Q: The target is a GNAT family acetyltransferase from Acholeplasma: MIFDKAFHELSHIELLEIMKLRQEVFMIEQQIYEVDIDSYDSVCRHLFIKRNGHIVSYARLILKDDEYHIGRIVTDKAFRKQGFSTSIIEYLKHKHESLKLSAQLQAVEFYKKLDFKPIGKKYKEAGIYHQKMVYINPNL

The starting binder is a nanobody, numbered sequentially along its chain: QVQLQESGGGLVQAGGSLRLSCVASGRSISNDDLVWFRQAPGKERKFVAAIGGGVLVYAESVKGRFTISRDNAKNTVHLQMNSLKPEDTAVYYCHSIDWRRMKGYWGKGTQVTVSS

Computed backbone of the complex, before any changes:
Amino acid sequence: MIFDKAFHELSHIELLEIMKLRQEVFMIEQQIYEVDIDSYDSVCRHLFIKRNGHIVSYARLILKDDEYHIGRIVTDKAFRKQGFSTSIIEYLKHKHESLKLSAQLQAVEFYKKLDFKPIGKKYKEAGIYHQKMVYINPNL
Amino acid sequence: QVQLQESGGGLVQAGGSLRLSCVASGRSISNDDLVWFRQAPGKERKFVAAIGGGVLVYAESVKGRFTISRDNAKNTVHLQMNSLKPEDTAVYYCHSIDWRRMKGYWGKGTQVTVSS
């Protein structure tokens, strides 16, 4: 079951678990030394999957300038390669006419298999090369 | 003496439209997150829509029917409500969040009643 909640619909425990998971993956594992929480966190949709009562996979959806952007895509290390990120992305693909994201280069092939197409040139952010990608729903 | 005052509520038939406004006084809300909540009789207050920094989010039950917007020159947030349903009947509250000062402000609410 995929949970899909605005910031103001989250429980306090859900918010804490989301931020802990993002901190564990981005700051601790990937050593990205920038503050991860930003102003979008209060005006976005939070998408997540629970196992044994705990959040194990997460993505954030922002509606800006009539475009939907997926970001902060993370899965708990112990739960990776079990299709959780794919499930969240497929859920979003069925609900929205188009979706955009910024993929680290090593993840581009994963998103291509989910029918995302690269747009524009590769770029570098925080020392890591990225590729913007878009999905357009042919049935919406 | 920060005050939020909602207006634009009233009685409307199902399928109709209303535009709610919330005017702030005592401080500028141009850098705030602005949120609409609603509360039906005997129920808990529920999220409707939010706007912050040009970013929008809606409750699933109102997506495609309601539009939140802000007018910083008038220190005002709006909620355009289209295709109204009886289940939209509630007192609607505006809420302004100043994250820099860690303060939130509530309006007094405006009644919206949708008849079948």

A: All structures and binding effects discussed here are computed predictions, and none has been measured.

Q: What happens when the binder takes V55M and W99T?

A: Val55 in CDR2 rests against the target's Tyr40, Val43, Ile62 and Lys64, and Trp99 in CDR3 against its Phe7 and Ser42. The mutant underperforms in silico, so the starting design stays. No reliable pose emerges. Methionine may crowd its site, or threonine may cover too little of the surface under the tryptophan.

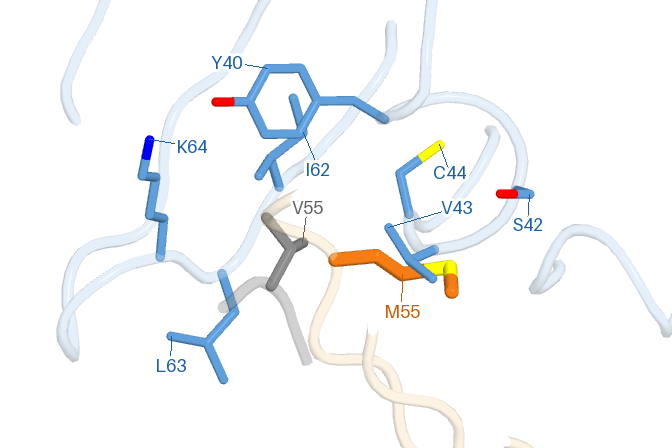
V55M overlaid on the earlier pose near target Tyr40, Val43 and Lys64, with the old side chain gray, the new one orange and target residues blue. Throughout, dashed lines are the polar contacts of just the one model drawn; only those that persist from model to model count as bonds in the text.

Q: What about L56Y with Y58V?

A: Both CDR2 residues make backbone hydrogen bonds, Leu56 to target Leu63 and Tyr58 to target Arg45. The pair is predicted to be helpful, making this the best design so far. Val58 keeps its bond, which needs no aromatic ring. Tyr56 trades its bond for packing against Leu63, and binder Trp99 loses contact with target Ser42. The new ring's packing may help, though neither mutation is tested alone.

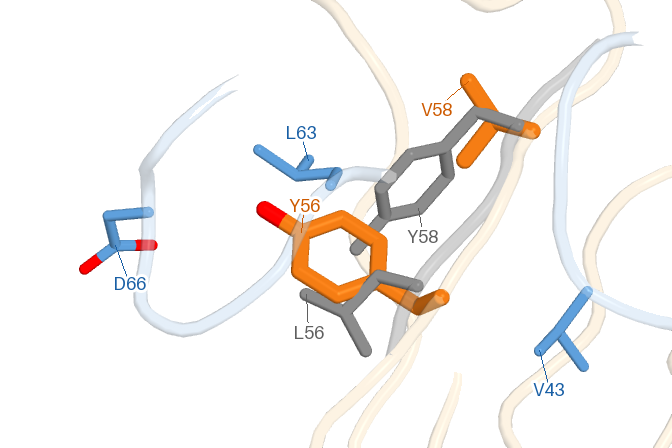
L56Y and Y58V, with target Val43, Leu63 and Asp66.

Q: Building on that, how do G52N and Y56Q fare?

A: Gly52 in CDR2 only grazes target Val43, while Tyr56 lies against target Leu63. The result is a large predicted loss, and both mutations are dropped. The complex cannot be modelled with confidence, but glutamine plausibly makes a poor substitute for a ring against leucine.

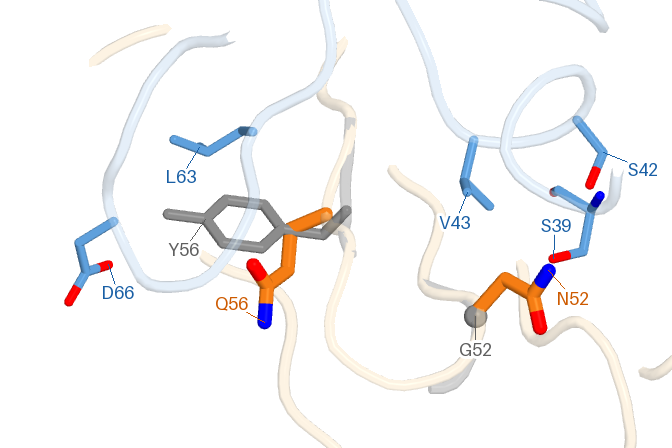
Y56Q and G52N overlaid on the earlier pose, near target Ser42, Val43 and Leu63.

Q: And D33N with Y56K?

A: Asp33 in CDR1 hydrogen-bonds to target Ser42, and Tyr56 contacts target Leu63. This mutant is expected to be a weaker binder than the best design so far. Asn33 keeps the bond and adds contact with target Val43, while Lys56 bonds to Leu63 backbone to backbone. Binder Trp99 shifts from the target's Phe7 to its Asp38 and Ser39. The lost aromatic packing may outweigh these additions.

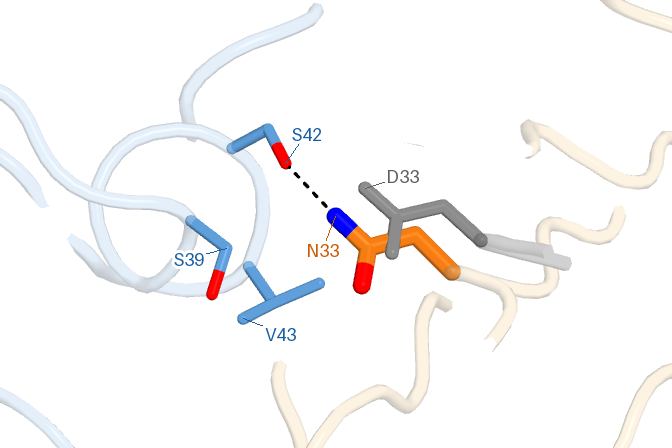
D33N beside target Ser39, Ser42 and Val43.

Q: What do G52F and V57T do?

A: Gly52 sits at the edge of target Val43, and Val57 in CDR2 nestles against target Val43, Cys44 and Arg45. The combination is computed to be strongly unfavorable, with no dependable pose. A rigid phenyl ring may not fit at 52, and threonine puts a hydroxyl where valine offers a nonpolar methyl group.

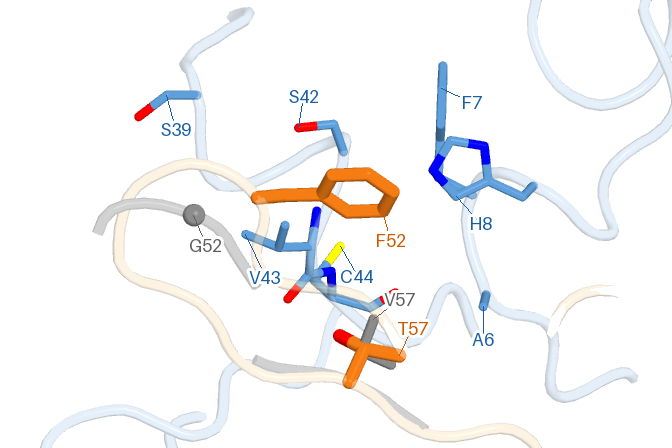
V57T and G52F overlaid on the earlier pose, near target Ala6, Ser42, Val43 and Cys44.

Q: How about D33E with G52R?

A: Asp33 bonds to target Ser42, and Gly52 hardly reaches target Val43. This mutant outperforms in silico and becomes the best design so far. Glu33 hydrogen-bonds to target His8 as well as Ser42. Arg52 bonds to Ser42 and the backbone of target Ser39, both new residues lean on Val43, and binder Trp99 regains Ser42. Longer polar side chains seem to reach more partners, although the credit belongs to the pair.

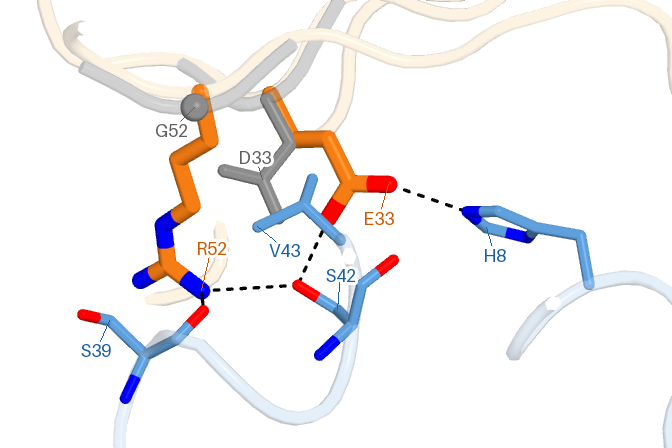
D33E and G52R with target His8, Ser39, Ser42 and Val43.

Q: From there, what follows from E33V and Y56R?

A: Glu33 bonds to target His8 and Ser42, and Tyr56 rests on target Leu63. These mutations are predicted to be very harmful, leaving the binder's placement uncertain. Valine's side chain cannot make glutamate's hydrogen bonds, and arginine may suit the leucine less well than tyrosine does.

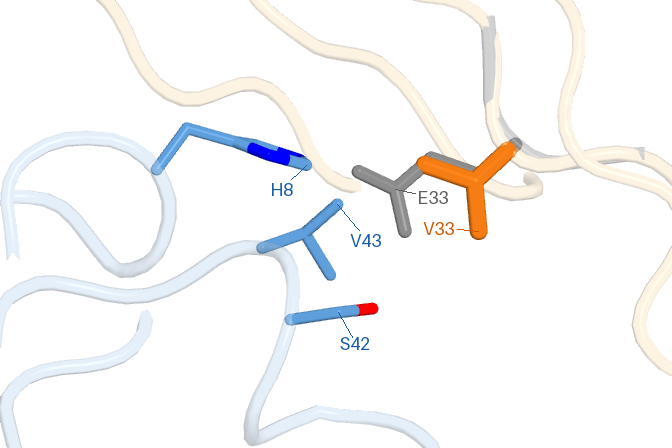
E33V overlaid on the earlier pose, beside target His8, Ser42 and Val43.

Q: What if the mutations are E33W and V57Y?

A: Glu33 has those same bonds, while Val57 touches target Ala6, Val43, Cys44 and Arg45. The mutant is expected to be a much weaker binder and is set aside. Without a trustworthy pose the cause is a guess, but two bulky rings may overfill closely packed sites.

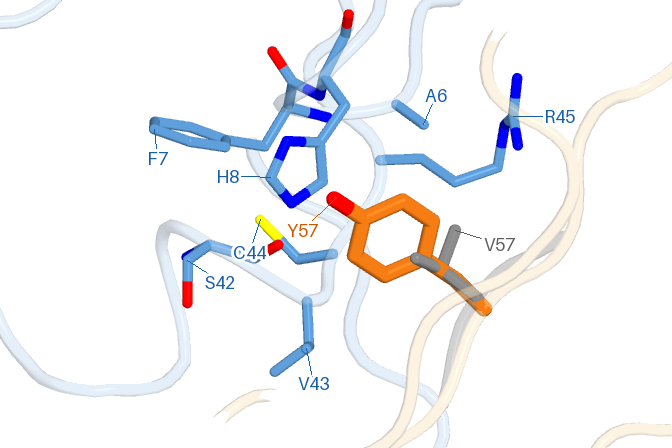
V57Y overlaid on the earlier pose, among target Ala6, Val43, Cys44 and Arg45.

Q: And E33D together with R52L?

A: Glu33 and Arg52 share the hydrogen bonding to target His8, Ser39 and Ser42. Replacing them brings a large predicted loss, and no convincing complex forms in the model. Aspartate is compatible with the starting pose, so suspicion leans toward leucine, which adds bulk without hydrogen-bonding groups. The shorter reach at 33 may also matter.

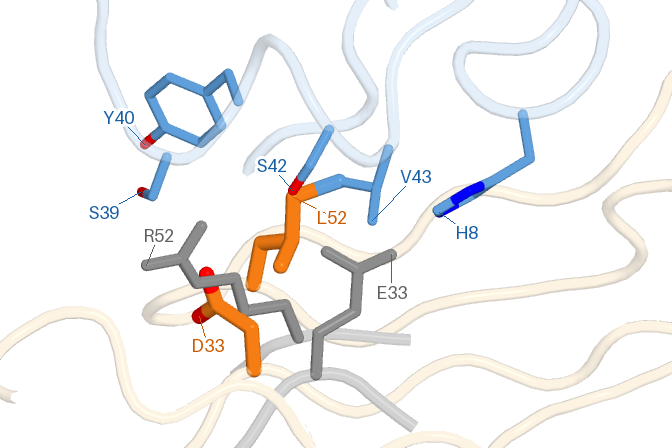
R52L and E33D with target His8, Ser39, Ser42 and Val43.

Q: What comes of V55A and A59L?

A: Val55 contacts target Tyr40, Val43 and Lys64, while Ala59, also in CDR2, brushes target Glu9 and Arg45. The pair is computed to be favorable and joins the best design so far. Ala55 touches only Tyr40, and Leu59 just grazes Glu9. Binder Tyr56 gains a backbone bond with target Leu63 and a hydrogen bond to target Asp66, and binder Lys63 no longer sits near the like-charged target Lys95. A smaller residue at 55 may let its neighbor settle closer, though that mutation is not isolated.

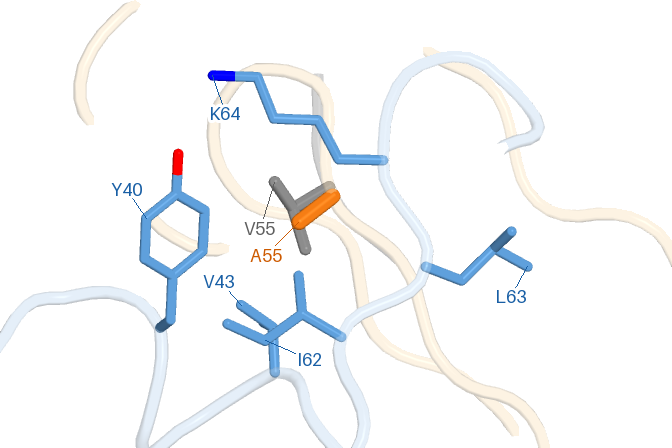
V55A with target Tyr40, Val43, Ile62, Leu63 and Lys64.

Q: How does that design respond to Y56P and L59M?

A: Tyr56 now engages target Leu63 and Asp66, whereas Leu59 scarcely meets target Glu9. The mutant underperforms badly in silico and has no reliable pose. Proline is the likelier cause, since it removes the aromatic ring, restricts the backbone and lacks an amide hydrogen to donate.

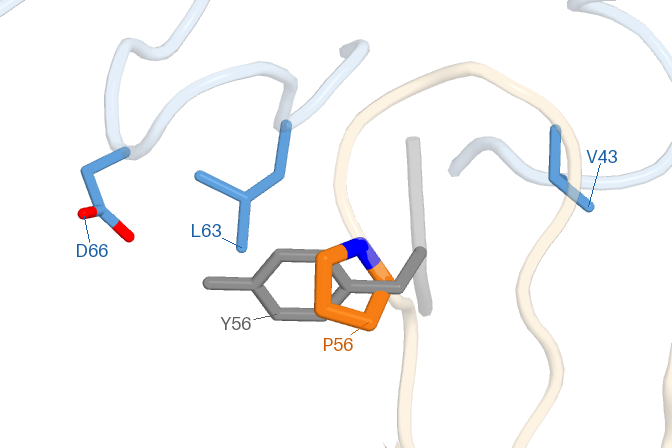
Y56P overlaid on the earlier pose, near target Val43, Leu63 and Asp66.

Q: What about R52S with Y56M?

A: Arg52 bonds to target Ser39 and Ser42, and Tyr56 to target Leu63 and Asp66. This pair is predicted to be very harmful, and its contacts cannot be assigned with confidence. Serine is probably too short to stand in for arginine, and methionine has no hydroxyl to offer Asp66.

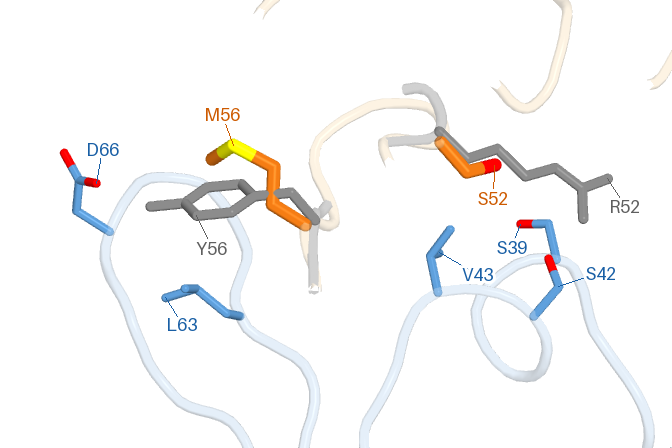
R52S and Y56M overlaid on the earlier pose, near target Ser39, Ser42, Leu63 and Asp66.

Q: And R52Q with V57S?

A: Arg52 spans target Ser39, Ser42 and Val43, and Val57 sits against target Ala6 and Val43. A much weaker binder is expected, with no settled pose. Serine likely gives up nonpolar packing, while glutamine may replace only part of arginine's bonding.

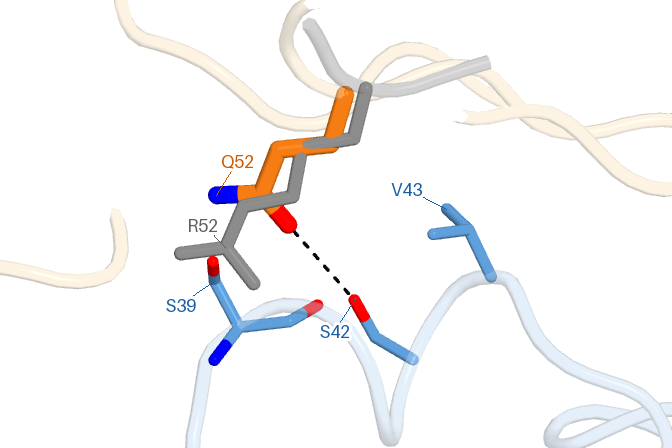
R52Q with target Ser39, Ser42 and Val43.

Q: What if R52Q comes with L59I instead?

A: Arg52 starts with those same contacts, and Leu59 lightly touches target Glu9. The mutant is computed to be strongly unfavorable against the best design so far. Gln52 keeps Ser42 and Val43 but loses both the bond and the packing with Ser39. Ile59 only skims target Glu9 and Arg45, and binder Phe47 loses contact with Glu9. This suggests that reaching Ser39 matters, though isoleucine may contribute to the loss.

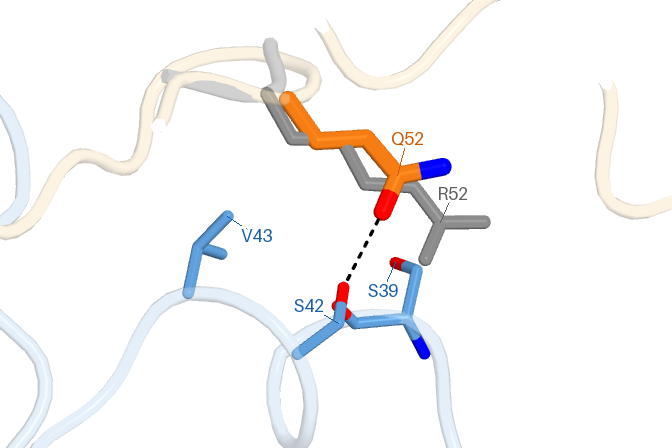
R52Q beside target Ser39, Ser42 and Val43.

Q: How do Y56G and V58T fare?

A: Tyr56 holds target Leu63 and Asp66, and the backbone of Val58 bonds to target Arg45. The predicted loss is large, and the binding geometry is unresolved. Threonine could in principle keep that backbone bond, so glycine, which removes the ring and loosens the chain, seems the more probable cause.

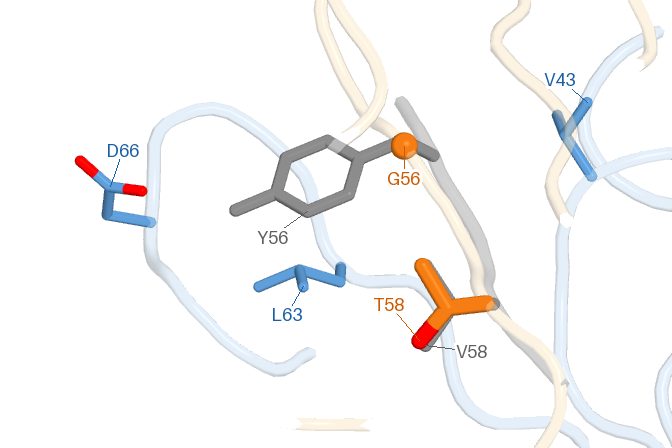
Y56G and V58T overlaid on the earlier pose, near target Val43, Leu63 and Asp66.

Q: What happens with Y56E and L59K?

A: Tyr56 again starts against target Leu63 and Asp66, with Leu59 at the fringe of target Glu9. The mutant underperforms by a wide margin in silico and yields no credible pose. Glutamate would bring a negative charge near Asp66 while giving up aromatic packing. Lysine's part is unclear.

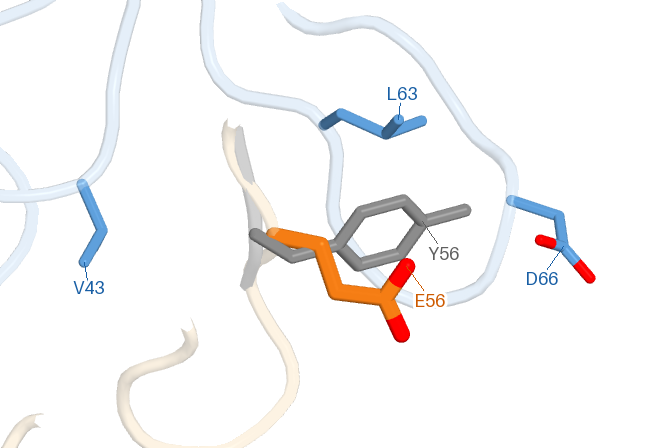
Y56E overlaid on the earlier pose, near target Val43, Leu63 and Asp66.

Q: Which design is best overall?

A: The one carrying D33E, G52R, V55A, L56Y, Y58V and A59L. It is expected to be a much stronger binder than the start, and its interface is modelled with confidence. Its sequence is: QVQLQESGGGLVQAGGSLRLSCVASGRSISNDELVWFRQAPGKERKFVAAIRGGAYVVLESVKGRFTISRDNAKNTVHLQMNSLKPEDTAVYYCHSIDWRRMKGYWGKGTQVTVSS

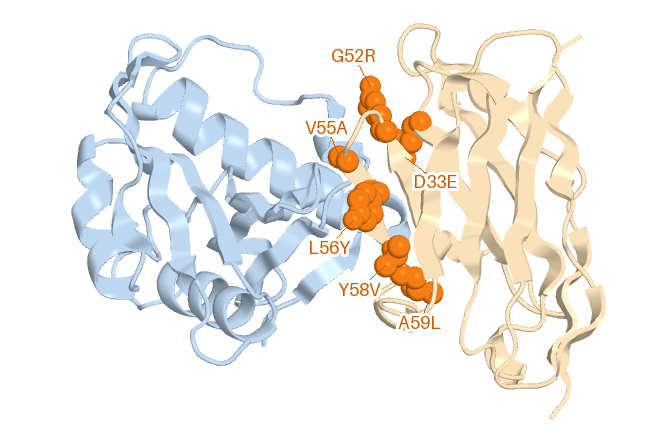
The whole final complex, with the target pale blue, the binder pale orange and side chains that differ from the start as orange spheres.

Q: So what does this target want from a binder?

A: The predictions favor long hydrogen-bonding side chains facing the target's His8, Ser39 and Ser42, namely glutamate at binder position 33 and arginine at 52. Further along CDR2, they favor a small residue at 55 against target Tyr40, tyrosine at 56 for target Leu63 and Asp66, and a compact, nonpolar valine at 57 against target Ala6 and Val43. Position 58 bonds to target Arg45 through its backbone, so valine suffices, while 59 makes little contact.

Unchanged binder residues complete the interface. Val35 meets target His8, Phe47 covers target Ala6, His8 and Glu9, and Trp99 lies on target Phe7 and Ser42. Glu60 forms a salt bridge with target Lys95, though it also sits near the like-charged target Asp4.

Because every mutation comes paired with another, lessons about single positions remain inferences. Within that limit, the predictions argue against replacing the binder's Arg52 or Tyr56, putting hydrophobic residues at 33, making 57 polar or bulky, and lengthening 55 while shrinking 99.